What an antibody needs to grip a bacterial DNA-binding domain

The target is a DNA binding HTH domain-containing protein from Bacteria, and the binder is an antibody Fv, with residues numbered sequentially along each chain.

Target sequence: MQLRDQLERLIEDLVARGVRYEEALGEFEKRFIAHVLTRAGGNLGKAAELLGMHRNTLSRKIAEHRLRRP

Starting antibody, heavy and light chains: VH: EVQLVESGGGLVQPGGSLRLSCAASGFTISDFFIHWVRQAPGKGLEWVASIWSEVEIESYADSVKGRFTISADTSKNTAYLQMNSLRAEDTAVYYCARSEISDSPGGIFFDYWGQGTLVTVSS VL: DIQMTQSPSSLSASVGDRVTITCRASQSISSYLAWYQQKPGKAPKLLIYSASSLQSGVPSRFSGSRSGTDFTLTISSLQPEDFATYYCQQRFELPFTFGQGTKVEIK

Backbone model:
Amino acid sequence: MQLRDQLERLIEDLVARGVRYEEALGEFEKRFIAHVLTRAGGNLGKAAELLGMHRNTLSRKIAEHRLRRP
Amino acid sequence: EVQLVESGGGLVQPGGSLRLSCAASGFTISDFFIHWVRQAPGKGLEWVASIWSEVEIESYADSVKGRFTISADTSKNTAYLQMNSLRAEDTAVYYCARSEISDSPGGIFFDYWGQGTLVTVSS
Amino acid sequence: DIQMTQSPSSLSASVGDRVTITCRASQSISSYLAWYQQKPGKAPKLLIYSASSLQSGVPSRFSGSRSGTDFTLTISSLQPEDFATYYCQQRFELPFTFGQGTKVEIK
Repeated sequence: MQLRDQLERLIEDLVARGVRYEEALGEFEKRFIAHVLTRAGGNLGKAAELLGMHRNTLSRKIAEHRLRRP
Repeated sequence: EVQLVESGGGLVQPGGSLRLSCAASGFTISDFFIHWVRQAPGKGLEWVASIWSEVEIESYADSVKGRFTISADTSKNTAYLQMNSLRAEDTAVYYCARSEISDSPGGIFFDYWGQGTLVTVSS
Repeated sequence: DIQMTQSPSSLSASVGDRVTITCRASQSISSYLAWYQQKPGKAPKLLIYSASSLQSGVPSRFSGSRSGTDFTLTISSLQPEDFATYYCQQRFELPFTFGQGTKVEIK
């Protein structure tokens, strides 16, 4: 099954279950960042590069998603 | 005081299974990566597996993929290593250790280690 | 995978000696390198993190430095409690890899 078809099925399920748009995007971003950060071994610079964002932006998103406790 | 205590090591035959435990105290394991690192007798250190239990993400060394499973029970503040299809080369002292989720003050290095538990795989 | 080549594999030294241990990474790892001390029958203990930062509670006689992909652990005046095996570790990317270790022996 292609990634497009998997994504389509996920979106259909989320909509059918009444998942709010912001909740869905937030969870997707959180998990995407968590997987990339894990592959980068916690290295913010490498993770930011892999995510296509600035290190400071990534650090802020990590805090927003509570992926690291203060 | 931060502590990690391993248990569950022992003597097992090749092809056998064993489950190791890493009981944590003084911190919540879901706030950290928990790692298993092993050391064969007279040899150096080898990273085996890591878990980030808050998001349920696991990582494995190639040498153990498909045979070992890392998991955590946050209600018991304990991580586990299920070892299946054990081989002689898996004989080692197994340490658990923790690290921060991302580089920050103090870094992402293994700051606390348990005492280790010995696994011997022998006929 | 990033290989960490540590040297020497062992050395003999006297109390008061200056000891230098080196670790070379097979590619750039920035400063994502740690040094650990391990005594017989004990778990490793973090000494130096981020190539040159001293972990809390570690004596100031320990220091770390980086030049490109070469990393050095220095003990300025060896003490009796410093006889141990020392490992470098890269934390730049998975899989996390260690040097082979350097055993520091008395005399």

Nothing described here has been made or tested in a laboratory; the structures and the effects on binding are all computed predictions.

Trial 1: starting from the original antibody as the reference, what do three mutations do together: heavy-chain Ser104 to Gly in CDR-H3, light-chain Tyr32 to Arg in CDR-L1, and light-chain Leu94 to Val in CDR-L3?

Result: predicted affinity decreases, and the reference stays. Light-chain Tyr32 had hydrogen-bonded to and packed against the target's Asn43, while light-chain Leu94 packed on its Thr38; heavy-chain Ser104 had no steady contact. The variant's model is too uncertain to show what replaces these. Losing tyrosine's aromatic ring may contribute, but the three mutations cannot be separated.

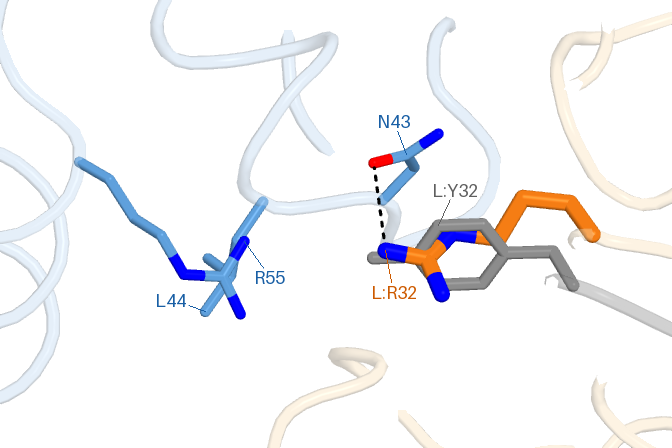
Light-chain Tyr32 to Arg, with the old side chain in gray, the new one in orange and the target's Asn43, Leu44 and Arg55 in blue. Here and below, any dashes link polar atoms that lie close in one sampled model; only those that persist from model to model count as bonds in the text.

Trial 2: how does the reference respond to heavy-chain Glu54 to Asp in CDR-H2, combined with Ser102 to Gln and Ser104 to Tyr in CDR-H3?

Result: this combination is predicted to be deleterious, so it is not carried forward. Heavy-chain Ser102 packed on the target's Leu44; Gln102 turns to Ile62 and Arg68 instead. Tyr104 only grazes Arg68, and Asp54 makes a similarly slight contact with Arg66. Nearby, heavy-chain Val55 loses its packing on Ala34. Perhaps the larger CDR-H3 side chains disturb a close fit, though no single mutation can be blamed.

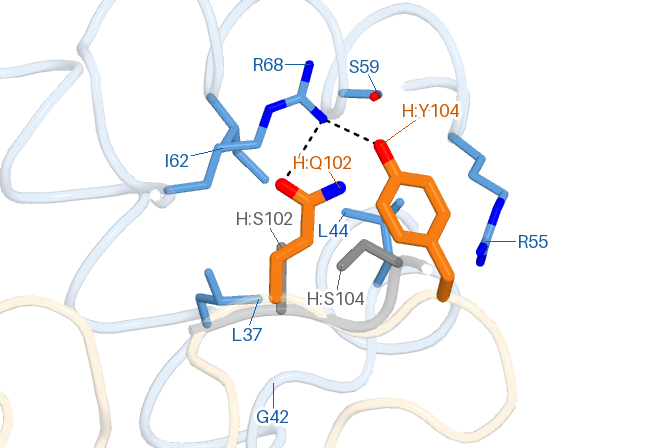
Heavy-chain Ser102 to Gln and Ser104 to Tyr, near the target's Leu37, Gly42, Leu44, Arg55, Ser59, Ile62 and Arg68.

Trial 3: what follows from heavy-chain Ser99 to Thr in CDR-H3, with light-chain Arg91 to Tyr and Leu94 to Thr in CDR-L3?

Result: the modelled interface deteriorates, and the reference is kept. In the reference, the side chain of light-chain Arg91 hydrogen-bonds to the backbone of the target's Gly41, and Leu94 packs on Thr38. Heavy-chain Ser99 has no steady contact. The new contacts cannot be read reliably. Threonine offers less greasy surface than leucine, a possible but unproven part of the loss.

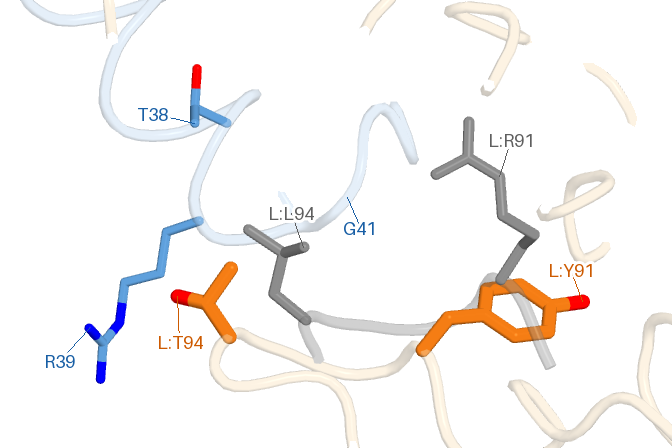
Light-chain Leu94 to Thr and Arg91 to Tyr, with the target's Thr38, Arg39 and Gly41.

Trial 4: what does heavy-chain Ile101 to Leu, in CDR-H3, do by itself?

Result: it is predicted to be about neutral, and is not adopted. Ile101 only grazes the target, whereas Leu101 packs on Leu37, Gly42 and Arg68 and hydrogen-bonds to Arg68 through its own backbone. Heavy-chain Ser102 gains a backbone hydrogen bond with Leu44, and Asp103 a salt bridge with Arg68. Light-chain Arg91, however, loses its bond to Gly41. The gains and the loss may roughly offset each other.

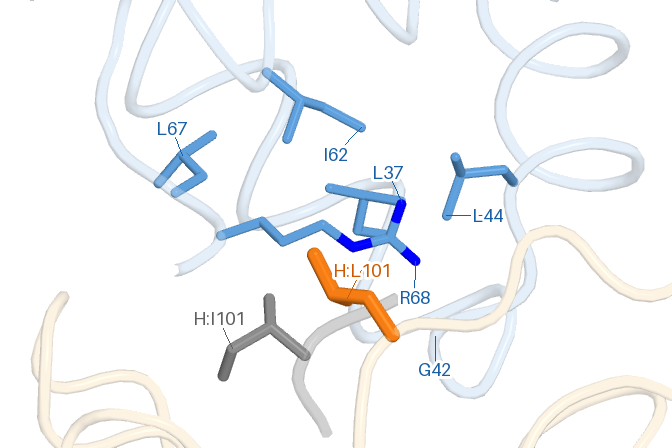
Heavy-chain Ile101 to Leu, beside the target's Leu37, Gly42, Leu44, Ile62, Leu67 and Arg68.

Trial 5: can the reference take heavy-chain Val55 to Leu and Ser59 to Lys, both in CDR-H2, along with light-chain Arg91 to Ser in CDR-L3?

Result: the mutations are predicted to destabilize the complex strongly, and the reference stands. Heavy-chain Val55 had packed on the target's Ala34 and hydrogen-bonded to Arg31 through its backbone; Ser59 merely brushed Thr38, and light-chain Arg91 held Gly41. The variant's pose is unreliable. One suspect is Lys59, which brings positive charge to a target surface already rich in lysine and arginine.

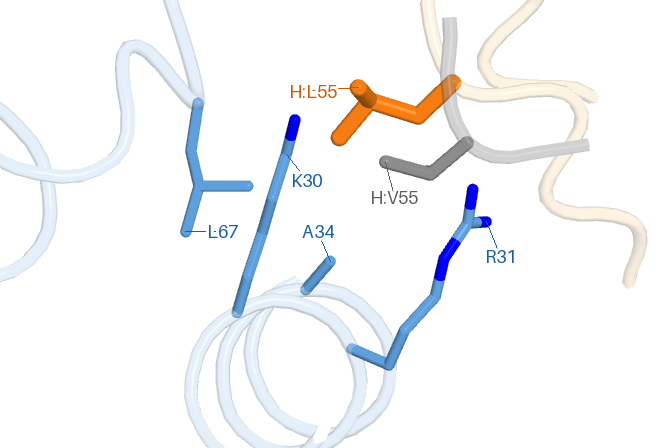
Heavy-chain Val55 to Leu, near the target's Lys30, Arg31, Ala34 and Leu67.

Trial 6: and if heavy-chain Asp31 becomes Asn in CDR-H1, Ser59 becomes Lys in CDR-H2 and Ile101 becomes Thr in CDR-H3?

Result: predicted affinity decreases sharply, leaving the reference unchanged. Asp31 had formed a salt bridge with the target's Arg69, which neutral asparagine cannot keep. Ser59 and Ile101 had made only light contacts. Again no trustworthy pose shows the replacements. Lys59 is present here as in trial 5, so its added positive charge remains a suspect, but in neither case was it tested alone.

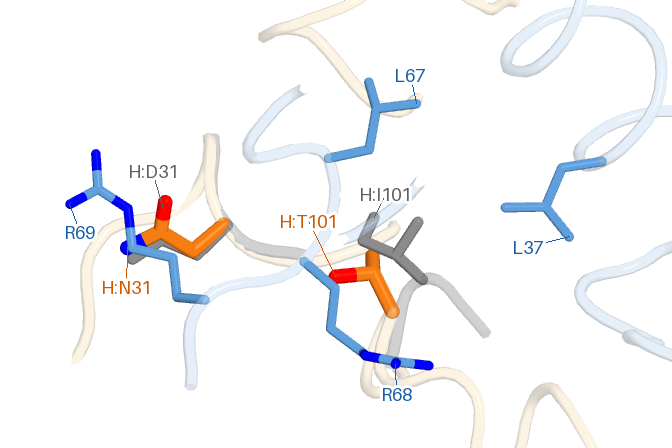
Heavy-chain Ile101 to Thr and Asp31 to Asn, the variant laid onto the earlier design's pose, with the target's Leu37, Leu67, Arg68 and Arg69.

Trial 7: what changes with heavy-chain Asp31 to Val in CDR-H1, Trp52 to Phe in CDR-H2 and Ile101 to Leu in CDR-H3?

Result: the modelled interface improves, and all three mutations enter the reference. Val31 gives up the salt bridge with the target's Arg69 but packs across Leu67, Arg68 and Arg69. Phe52 keeps tryptophan's contacts with Ala34, Leu37 and Leu67. Leu101 packs on Leu37, Gly42, Leu44, Ile62 and Arg68, and its backbone bonds to Arg68; Asp103 now pairs with Arg68. On the light chain, Glu93 loses its salt bridge with Lys46 and Leu94 its packing on Thr38. Broader greasy contact may outweigh these losses. Leu101 alone was neutral in trial 4, so the gain probably depends on its partners.

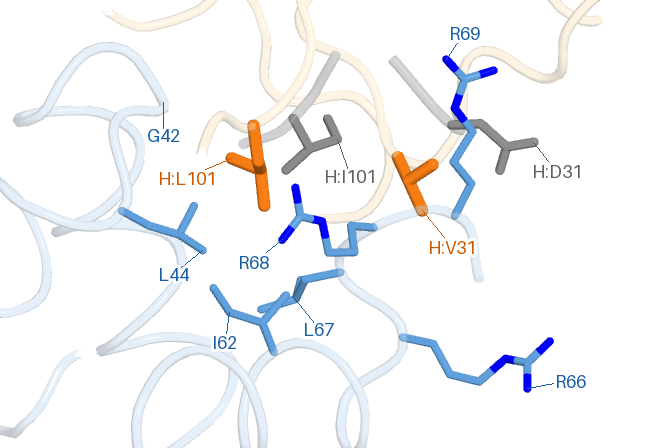
Heavy-chain Ile101 to Leu and Asp31 to Val, with the target's Gly42, Leu44, Ile62, Arg66, Leu67, Arg68 and Arg69.

Trial 8: in this new reference, what does heavy-chain Ile108 to Pro do in CDR-H3?

Result: it is predicted to be beneficial, and Pro108 is carried forward. The contacts do not explain why: Ile108 only skims the target's Asn43, and Pro108 shows no steady contact in this model. Proline is more rigid than isoleucine, so a steadier loop is possible, but that is only an inference.

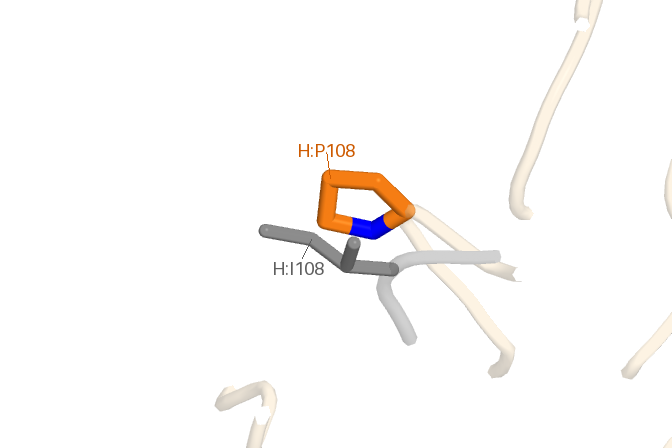
Heavy-chain Ile108 to Pro, with no target residue close enough to be drawn.

Trial 9: what if heavy-chain Ser102, in CDR-H3, becomes Asp?

Result: predicted affinity decreases, and Ser102 is retained. The backbone of Ser102 shares hydrogen bonds with the backbones of the target's Gly42 and Leu44; with Asp102, only the Gly42 link survives. Heavy-chain Ser104 also loses its backbone hydrogen bond to Asn43. Weaker backbone pairing is a likely reason for the decline.

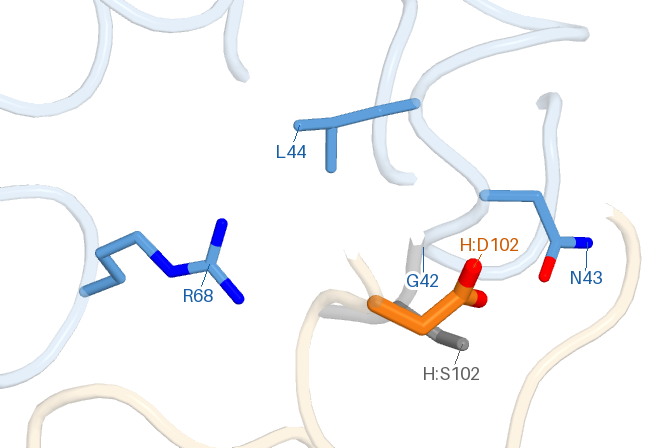
Heavy-chain Ser102 to Asp, with the target's Gly42, Asn43, Leu44 and Arg68.

Trial 10: does a large aromatic side chain suit CDR-H2 when heavy-chain Glu54 is changed to Trp?

Result: the mutation is predicted to be strongly deleterious and is dropped. Glu54 forms a salt bridge with the target's Lys30. Trp54 packs on Lys30, Ile33, Ala34 and His65, but heavy-chain Val31 moves off Leu67, Arg68 and Arg69 and onto Arg66. The bulk of tryptophan probably costs more in displaced neighbors than it earns in new contact.

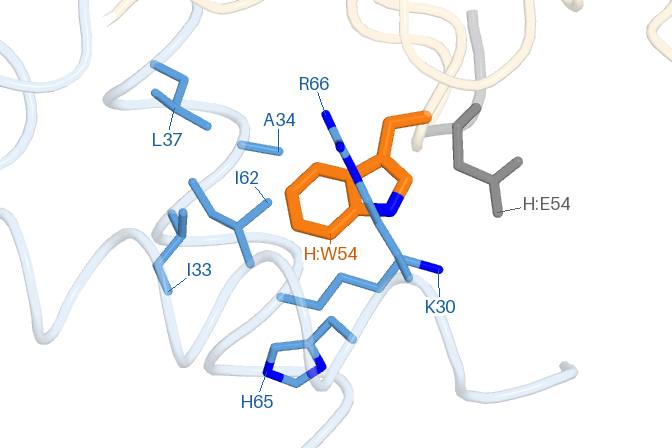
Heavy-chain Glu54 to Trp, near the target's Lys30, Ile33, Ala34, Leu37, Ile62, His65 and Arg66.

Trial 11: and when the same heavy-chain Glu54 is shortened to Asp?

Result: this is predicted to stabilize the complex, so Asp54 joins the reference. Aspartate keeps the negative charge on a shorter side chain, yet the salt bridge with the target's Lys30 disappears and no steady contact replaces it. The contacts therefore leave the gain unexplained. The same mutation was part of the unfavorable trial 2, but there it had two partners and a different reference.

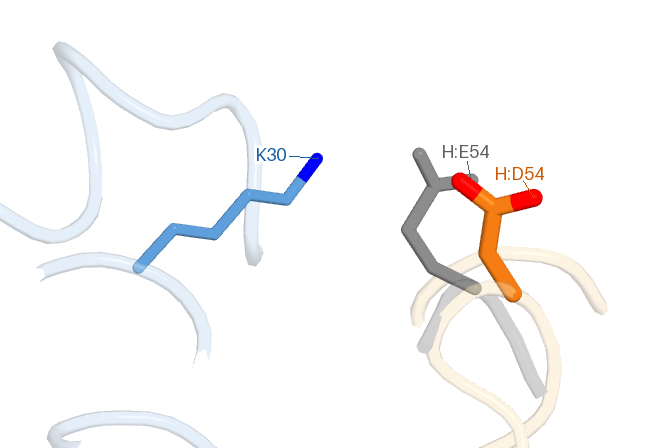
Heavy-chain Glu54 to Asp, with the target's Lys30.

Trial 12: can heavy-chain Ser102 in CDR-H3 be replaced by Pro?

Result: the modelled interface deteriorates badly, and Ser102 stays. Its backbone pairing with the target's Gly42 and Leu44 is the contact at stake, and the variant's pose is too uncertain to show what remains. Proline is poorly suited to backbone hydrogen bonding, which may well be the cause.

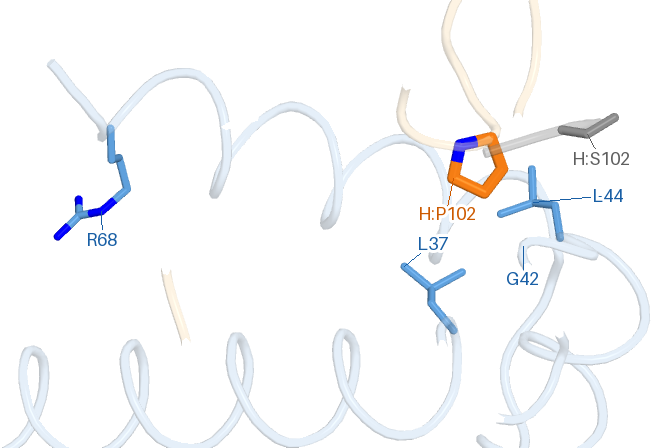
Heavy-chain Ser102 to Pro, with the target's Leu37, Gly42, Leu44 and Arg68.

Trial 13: what does heavy-chain Ser99 to Thr, also in CDR-H3, bring on its own?

Result: it is predicted to be roughly neutral, and the reference does not change. Ser99 has no steady contact with the target, and Thr99 just grazes Gly41. A small polar residue has replaced another at a spot that does little of the gripping.

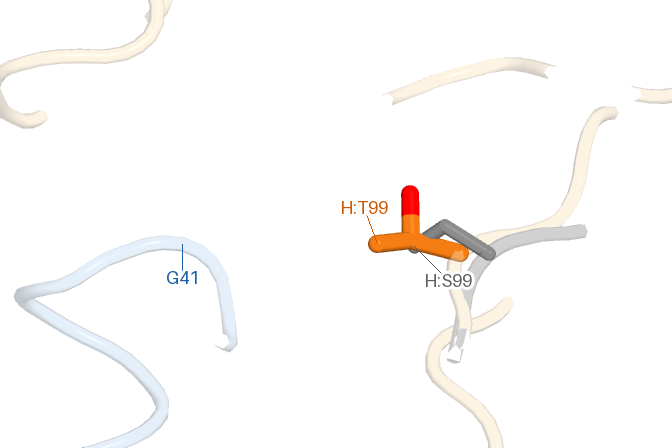
Heavy-chain Ser99 to Thr, with the target's Gly41.

Trial 14: how does the reference fare with heavy-chain Phe52 to Pro in CDR-H2, heavy-chain Ser104 to Tyr in CDR-H3 and light-chain Tyr32 to Leu in CDR-L1?

Result: a large drop in affinity is predicted, and none of the three is kept. Phe52 packs on the target's Ala34, Leu37 and Leu67; the backbone of Ser104 bonds to Asn43; light-chain Tyr32 bonds to Asn43 and packs on it and Lys46. No dependable new pose emerges. Proline lacks the aromatic ring that Phe52 lays on this greasy patch, a plausible but unisolated cause.

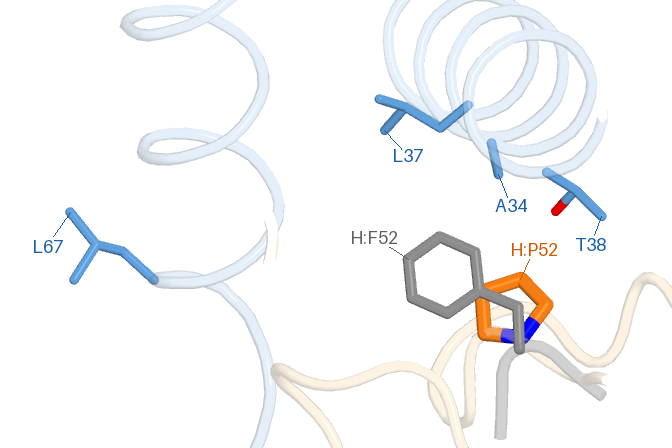
Heavy-chain Phe52 to Pro, with the target's Ala34, Leu37, Thr38 and Leu67.

Trial 15: what is the effect of heavy-chain Phe109 to Tyr in CDR-H3?

Result: predicted affinity is practically unchanged, so the reference remains. Neither side chain has a steady contact with the target, and both are aromatic, differing by one hydroxyl group. A small effect is unsurprising.

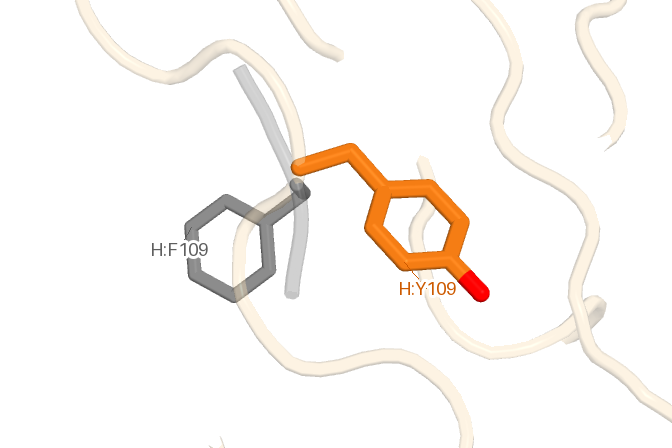
Heavy-chain Phe109 to Tyr, with no target residue close enough to be drawn.

Trial 16: what happens when heavy-chain Asp103, in CDR-H3, becomes Tyr?

Result: the mutation is predicted to destabilize the complex greatly and is rejected. Asp103 forms a salt bridge with the target's Arg68. Tyr103 instead packs on Leu44 and Arg55 and hydrogen-bonds to the backbone of Arg55. Meanwhile heavy-chain Leu101 loses its backbone bond to Arg68, Pro108 its packing on Asn43, and light-chain Phe92 its packing on Lys46. Losing a negative charge opposite an arginine is the likeliest reason.

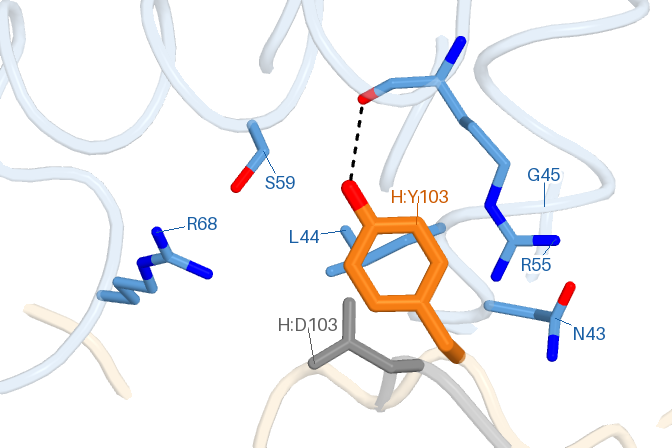
Heavy-chain Asp103 to Tyr, with the target's Asn43, Leu44, Gly45, Arg55, Ser59 and Arg68.

Trial 17: would heavy-chain Val31, in CDR-H1, do better as Met?

Result: no; predicted affinity decreases markedly, and Val31 is kept. Val31 packs on the target's Leu67, Arg68 and Arg69, while Met31 trades Leu67 for Arg66. A nearby like-charge approach between heavy-chain Arg98 and Arg69 even disappears, so the contacts only partly account for so large a loss. The longer methionine may simply fit less well.

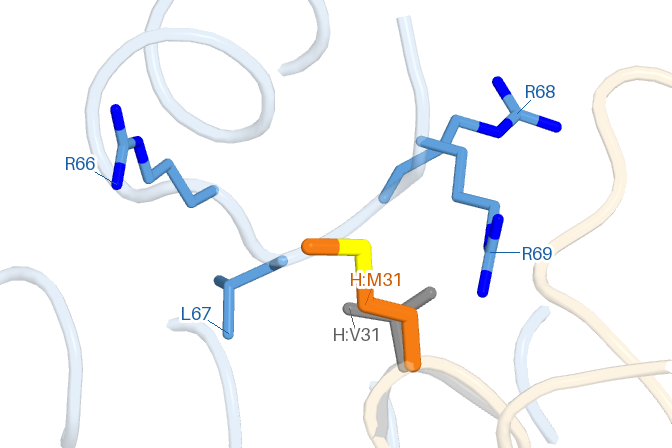
Heavy-chain Val31 to Met, with the target's Arg66, Leu67, Arg68 and Arg69.

The overall best is the reference set in trial 11. It carries heavy-chain Asp31 to Val, Trp52 to Phe, Glu54 to Asp, Ile101 to Leu and Ile108 to Pro, and its predicted affinity is far above that of the starting antibody.

Final antibody, heavy and light chains: VH: EVQLVESGGGLVQPGGSLRLSCAASGFTISVFFIHWVRQAPGKGLEWVASIFSDVEIESYADSVKGRFTISADTSKNTAYLQMNSLRAEDTAVYYCARSELSDSPGGPFFDYWGQGTLVTVSS VL: DIQMTQSPSSLSASVGDRVTITCRASQSISSYLAWYQQKPGKAPKLLIYSASSLQSGVPSRFSGSRSGTDFTLTISSLQPEDFATYYCQQRFELPFTFGQGTKVEIK

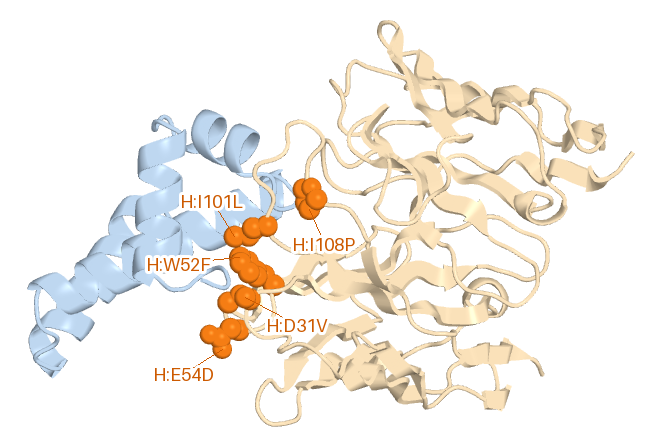
The whole final complex, with the target in pale blue, the binder in pale orange and the side chains that differ from the start as orange spheres.

What does this target want from a binder? The predictions favor greasy side chains over its Ala34, Leu37 and Leu67 patch, with heavy-chain Phe52 at the center and Val31 and Leu101 alongside. Val31 should not be lengthened to methionine; the benefits of Phe52 and Leu101 are less certain, since they arrived with Val31.

Around the target's arginines, they favor negative charge at heavy-chain Asp103, facing Arg68. Lysine at heavy-chain 59 is best avoided, though it was only tried in company. Heavy-chain Ser102 should stay small and free to pair through its backbone with Gly42 and Leu44, since Asp and Pro each do harm there alone. At heavy-chain 54, Asp is favored and bulky Trp is not; at 108, Pro is favored. The contacts explain neither preference for Asp54 nor for Pro108.

On the light chain, Tyr32 reaches Asn43 and Lys46 and is worth keeping, although its replacements were never tested singly. The same caution covers heavy-chain Val55 and light-chain Arg91 and Leu94. Heavy-chain 99 and 109 tolerate the close substitutes tried, so they offer little to gain from such changes.